Client: My target is an SH3 domain-containing protein from Sphingomonadales, possibly just one domain of it.

The target sequence is: MKNSDISSALATPPPSSGPARKSFALQGRTARLDPRTNAVRPDLADVRLAEYVFAPHYAAPLSYRTNAPATLREGRRPDSAVLAELKAGEAFEVLELAGGHAWGIAPLLGLVGYCDAALLEKVQ

The starting minibinder, 87 residues long, is: SLAERKRNLRIITSAHGRSIKKHLEGMGPAADTPEVQEILSNASEVLRILRENPNLSLAELERLSREMSSYGEQAMPILEEWARENQ

This is the structural model for those sequences.
Amino acid sequence: MKNSDISSALATPPPSSGPARKSFALQGRTARLDPRTNAVRPDLADVRLAEYVFAPHYAAPLSYRTNAPATLREGRRPDSAVLAELKAGEAFEVLELAGGHAWGIAPLLGLVGYCDAALLEKVQ
Amino acid sequence: SLAERKRNLRIITSAHGRSIKKHLEGMGPAADTPEVQEILSNASEVLRILRENPNLSLAELERLSREMSSYGEQAMPILEEWARENQ
């Protein structure tokens, strides 16, 4: 039981002395957010999470979809771990487009990661 | 579209400012330093401008977004250190 997963945030102050040391900037006091299922990075977070987590920057999701089968990965590099395979026509919510890659959310799978931007097209 | 982009910038900048204020004010008495109070004052001013000016241009919204991002960058090390010390 660890006391290190704290959180820390019960009625008034967090009740645990000591073990609630976590990166304040990535995860707010009210919840620890898993970056594989919540769009949070050290530098950028989904604006819908702003009340739960402080980040230096936020983005609003834009609706895209795959135009061909696409691989969702943990990082931008081609050797990054594969998280999932997306089908052609599958929804993807883009939070950042940079360097030929999109970072965002695959809502049908509930997963966050990187996808080749060339395999996405904006909806609408 | 231009309208969608302006709307998103308002949403992002407003949420950012509220988050900065919430987290710095959550430091309680430790927020009572000139550095933190200046960040709070600056973020509050941007929020006021957004609230009182519904028809800002894209360029004005982009400027306010960059200003708020700067305040977020300033707040980050303060909040990280406070969290480390007060766990």

Where does it sit?

Consultant: On a site made mostly of loops. Binder helix 1 lies against target V47, A50, E51 and Y58, while helices 1 and 3 both meet target F54. Every structure and binding change here is a computational prediction, not an observation. Each round edits the template, meaning the best design so far.

Client: With L79->R, does the binder become less sticky toward the target?

Consultant: No, it is predicted to be about equally sticky, so the template stays. Binder L79, in helix 3, rests against target F24 and F54. Arginine keeps only F54, and small contact changes elsewhere may compensate.

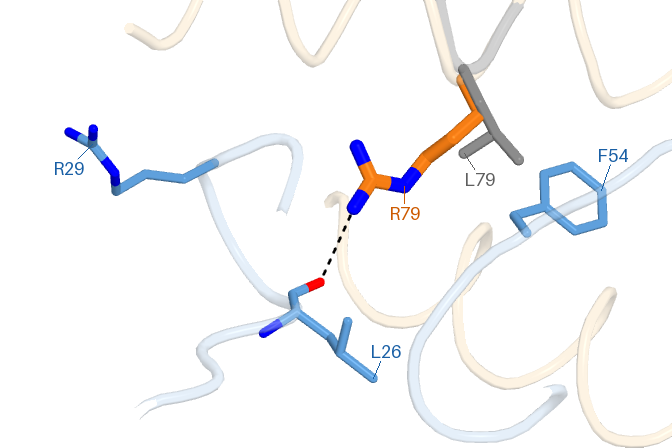
L79->R near target L26, R29 and F54, with the old side chain gray, the new one orange and target residues blue. Each close-up shows one of several predicted models, with close polar atoms joined by dashes; the discussion ignores those that don't recur across predictions.

Client: Does Q87->D outperform the template?

Consultant: No, predicted binding is on par. Neither glutamine nor aspartate at the binder's tail holds a lasting target contact.

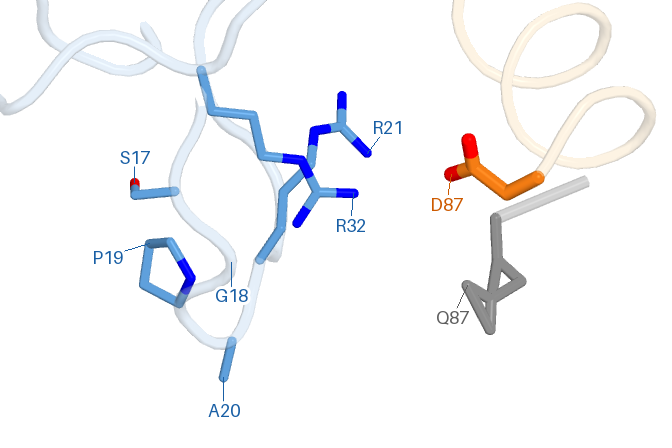
Q87->D near target P19, R21 and R32.

Client: After Q87->L, how well does it bind?

Consultant: About as well as before, by prediction. Leucine reaches target R29, which glutamine does not hold, but a contact from the chain's end probably adds little.

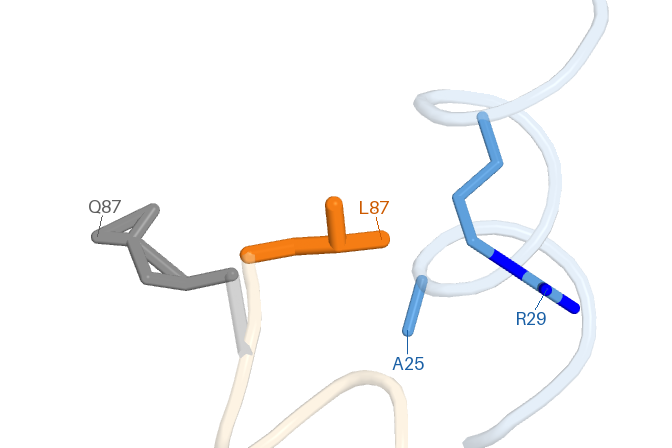
Q87->L with target A25 and R29.

Client: Does G72->Y compromise recognition of the target?

Consultant: No, predicted recognition improves, and this becomes the template. Glycine in binder helix 3 only grazes target F54, whereas tyrosine lies across F54, A55 and P56. Its ring plausibly covers nonpolar surface that glycine leaves open. The binder also shifts: its R18 forms a salt bridge with target E51, while its I12 loses several contacts.

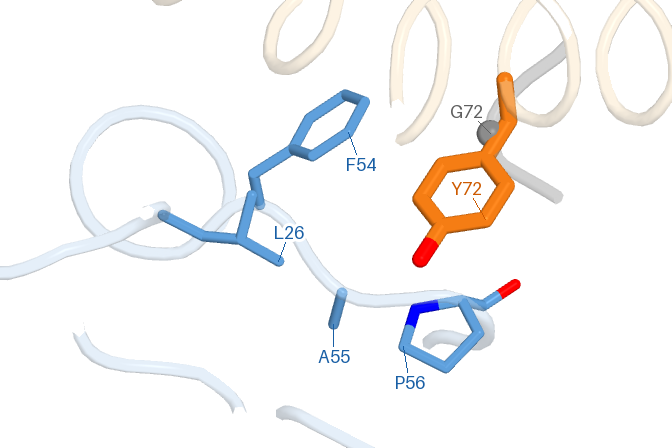
G72->Y with target L26, F54, A55 and P56.

Client: Does M76->D make the binder less sticky?

Consultant: Yes, far less in the prediction. Binder M76, in helix 3, nestles against target L26 and F54, and with aspartate no reliable placement emerges. In this template, a charge beside those greasy side chains may go uncompensated.

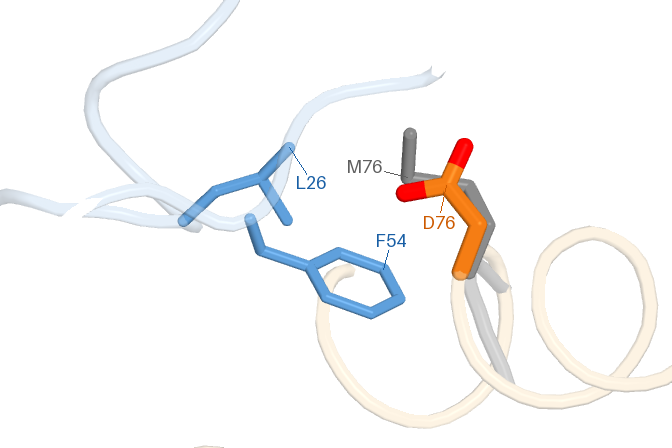
M76->D overlaid on the template's pose, with target L26 and F54.

Client: Is it fair to say Y72->A outperforms the template?

Consultant: No, it is predicted to underperform. Alanine keeps target F54 but loses A55 and P56, and binder R18 loses its salt bridge. That supports the idea that the ring's reach matters.

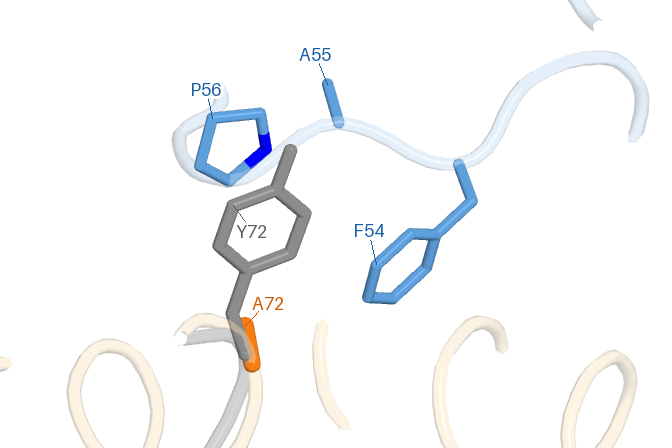
Y72->A with target F54, A55 and P56.

Client: How well does it bind after I49->V?

Consultant: The expectation is about as well as before. This position in binder helix 2 makes no stable target contact with either side chain.

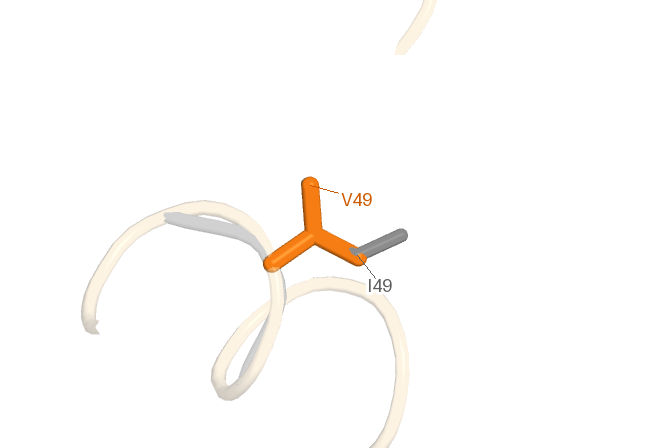
I49->V, with no target residue near enough to draw.

Client: Is recognition compromised by R18->N?

Consultant: Yes, predicted binding weakens. Binder R18, in helix 1, pairs with target E51, while the shorter, neutral asparagine holds nothing. The lost charge pair may contribute, though helix 1 also gives up contacts with target V47, V53 and Y58.

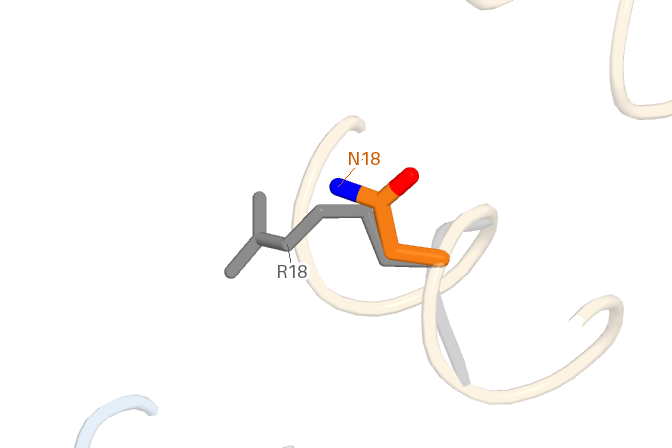
R18->N, with no target residue within drawing range.

Client: With H16->P, is the binder less sticky?

Consultant: Yes, it is modelled as less sticky. Both residues lean on target Y58, so that contact does not explain it. Proline lacks a backbone amide hydrogen and probably distorts binder helix 1.

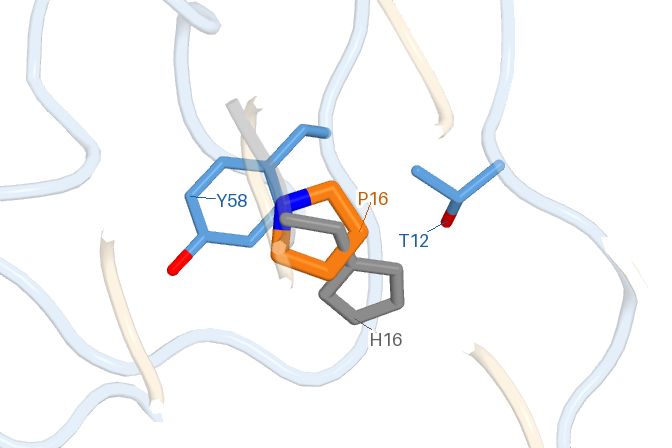
H16->P with target T12 and Y58.

Client: Does W82->E outperform the template?

Consultant: No, computed binding is on par. Binder W82, in helix 3, lies against target R29, and glutamate only brushes it despite the opposite charge. That contact seems dispensable.

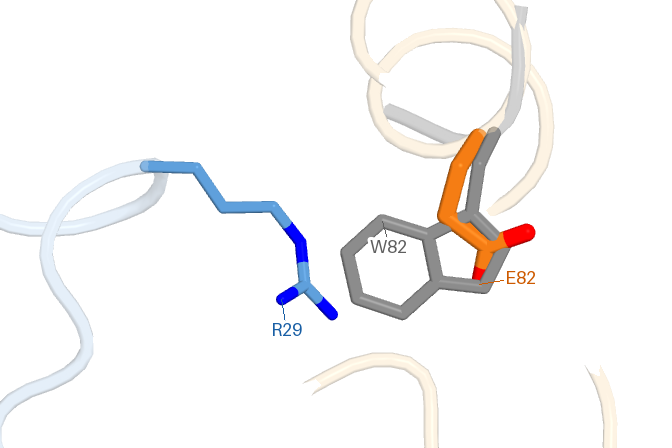
W82->E with target R29.

Client: After H23->W, how well does it bind?

Consultant: Far less well, the prediction says. Binder H23, in helix 1, fits against target V53 and F54, and the tryptophan variant cannot be placed with confidence. The double ring is probably too bulky there.

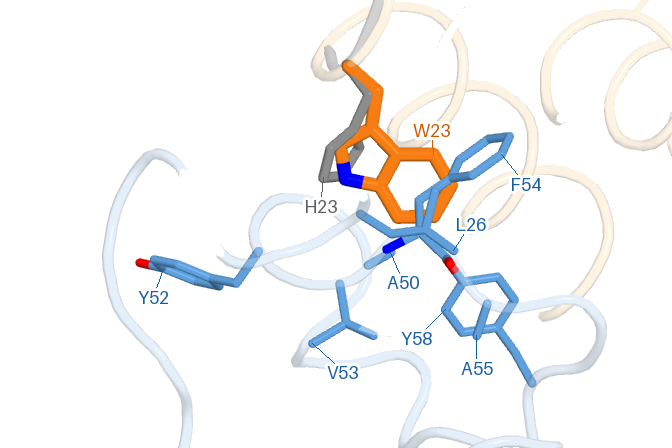
H23->W overlaid on the template's pose, with target residues including V53, F54 and Y58.

Client: Does I12->R compromise recognition?

Consultant: No, predicted recognition is essentially unaffected. Arginine in binder helix 1 touches target Y58, as isoleucine does. The bridge from binder R18 to target E51 disappears without evident cost, so it may not be essential.

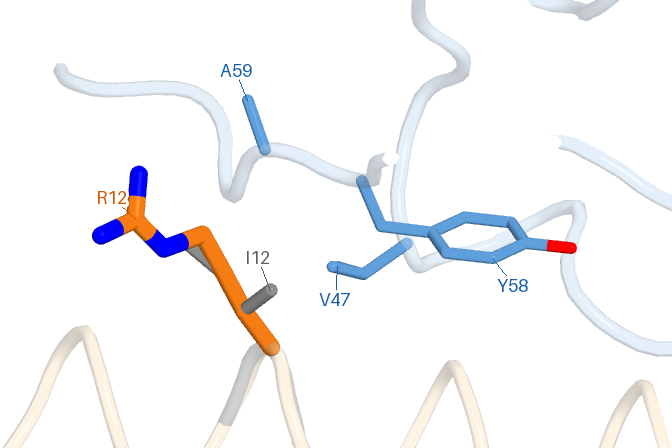
I12->R with target V47, Y58 and A59.

Client: Does the binder become less sticky with H16->Q?

Consultant: No, it is predicted to be stickier, and the edit joins G72->Y in the template. Glutamine only skims target Y58, where histidine rests against it. Binder Y72 now touches Y58 and hydrogen bonds to both it and the backbone of target A55, although helix 1 loses some contacts. The gain may be indirect, with the flexible glutamine letting Y72 settle in.

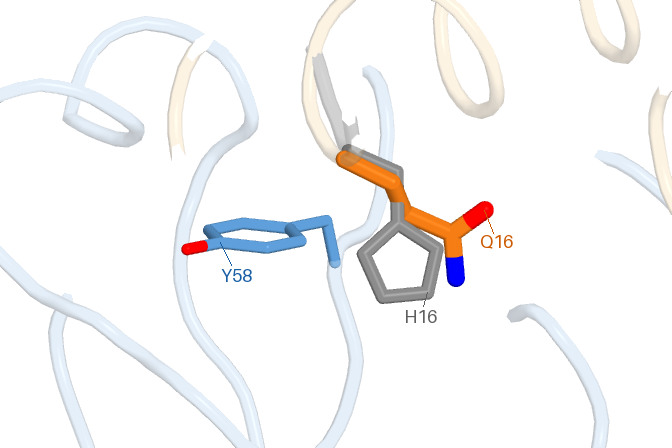
H16->Q with target Y58.

Client: Would I12->T outperform that template?

Consultant: Yes, it does in the prediction, and it is carried forward. Binder I12 is by now only loosely in touch with the target, while the smaller threonine sits against target Y58 and A59. Binder A15 and Q16 close onto Y58, and Q16 hydrogen bonds to the backbone of target P56, though Y72 loses its hydrogen bonds. Threonine plausibly lets helix 1 seat more snugly.

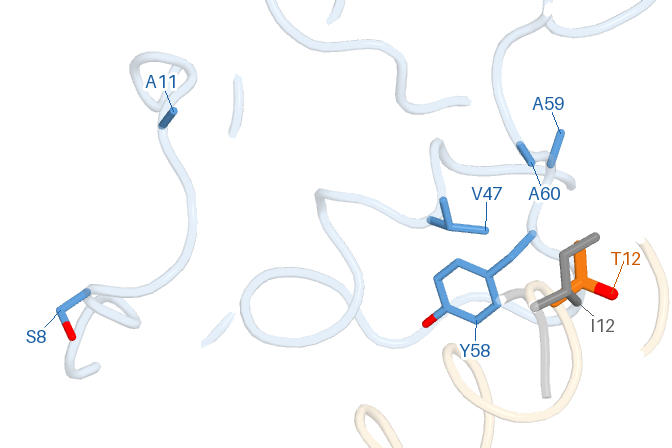
I12->T with target residues including V47, Y58, A59 and A60.

Client: After M76->D on this template, how well does it bind?

Consultant: About as well as before, by prediction, so methionine stays. Aspartate loses target L26, keeps F54 and forms a salt bridge with target K22, which may offset the lost packing. The same edit is very costly in the earlier round, so tolerance apparently depends on the rest of the interface.

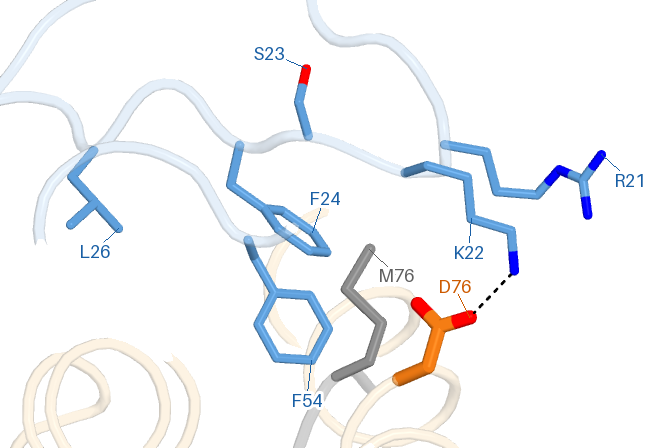
M76->D with target residues including K22, L26 and F54.

Client: Does H23->L compromise recognition?

Consultant: Yes, predicted recognition suffers. Leucine keeps target F54 but loses V53, and binder S19 no longer presses against target Y58. Since tryptophan also does poorly, histidine's compact, polar ring seems to suit this spot better than a greasier side chain.

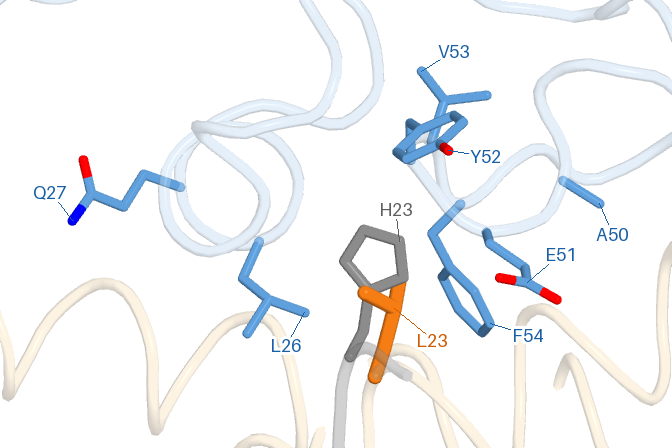
H23->L with target residues including E51, V53 and F54.

Client: With E80->D, does the binder lose stickiness?

Consultant: No, it is expected to be about equally sticky. Binder E80, in helix 3, hardly reaches target K22 and L26, so the shorter aspartate probably gives up little by falling out of contact.

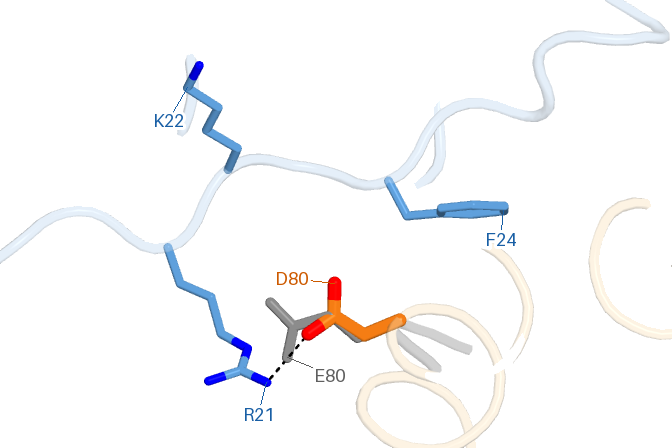
E80->D with target R21, K22 and F24.

Client: Does S19->W outperform the template?

Consultant: No, it is predicted to underperform by a wide margin. Binder S19, in helix 1, tucks against target A50 and Y58, hydrogen bonding to Y58 and to the backbone of A50 and V53. Tryptophan touches A50, V53 and F54 but makes none of those bonds, and the binder adopts a different pose. This niche seems to need something small and polar.

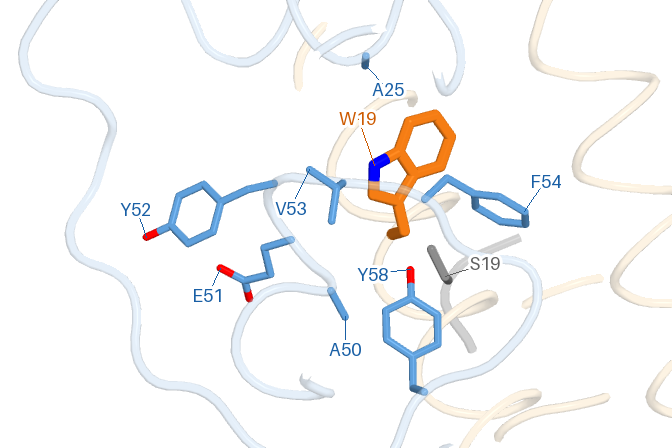
S19->W with target residues including A50, V53, F54 and Y58.

Client: How well does it bind after W82->Y?

Consultant: Predicted binding is about the same. Binder W82 only glances off target R29 in this template, and tyrosine makes no lasting contact.

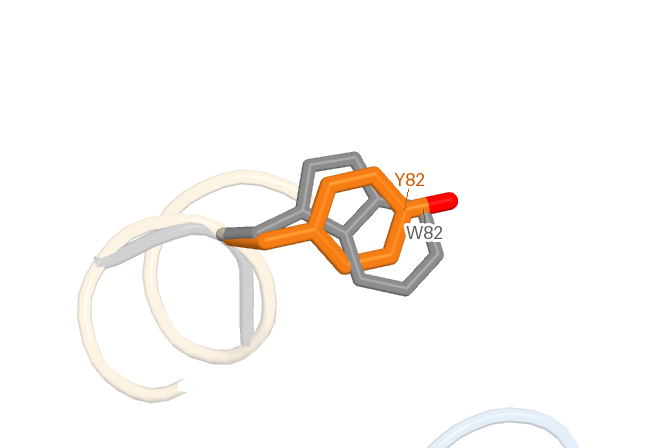
W82->Y, with no target residue close enough to show.

Client: Which design comes out best overall?

Consultant: The one carrying G72->Y, H16->Q and I12->T. It is predicted to bind far better than the start, with a confidently modelled interface.

Its sequence is: SLAERKRNLRITTSAQGRSIKKHLEGMGPAADTPEVQEILSNASEVLRILRENPNLSLAELERLSREMSSYYEQAMPILEEWARENQ

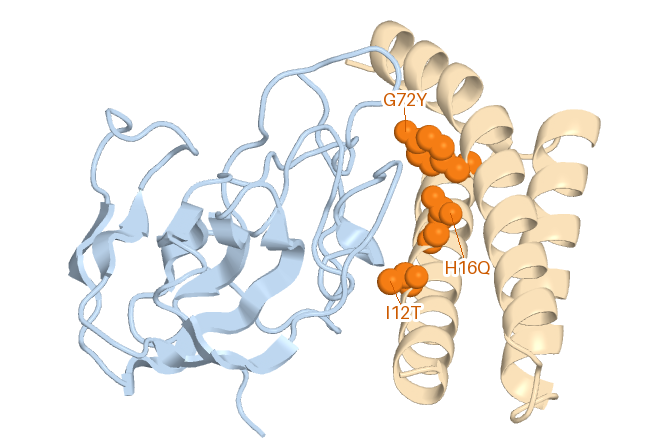
The whole final complex, with the target pale blue, the binder pale orange and side chains that differ from the start as orange spheres.

Client: So what does this target want from a binder?

Consultant: The predictions favor two helices gathered around target F54 and Y58. On binder helix 1, they favor a small hydrogen-bonding serine at 19, histidine at 23 against target V53 and F54, glutamine at 16 reaching the backbone of target P56, and a compact threonine at 12. Binder I11 and A15 supply nonpolar cover for target V47.

On helix 3, they favor tyrosine at 72 spanning target F54, A55 and P56. Binder M76 and L79 also meet F54, although 79 accepts arginine in the starting design, and 76 accepts aspartate in the template where it pairs with target K22.

They argue against tryptophan at binder positions 19 or 23, leucine at 23, proline at 16, asparagine at 18 and a tiny side chain at 72. The edits at binder positions 49, 80, 82 and 87, away from the heart of the site, make little predicted difference.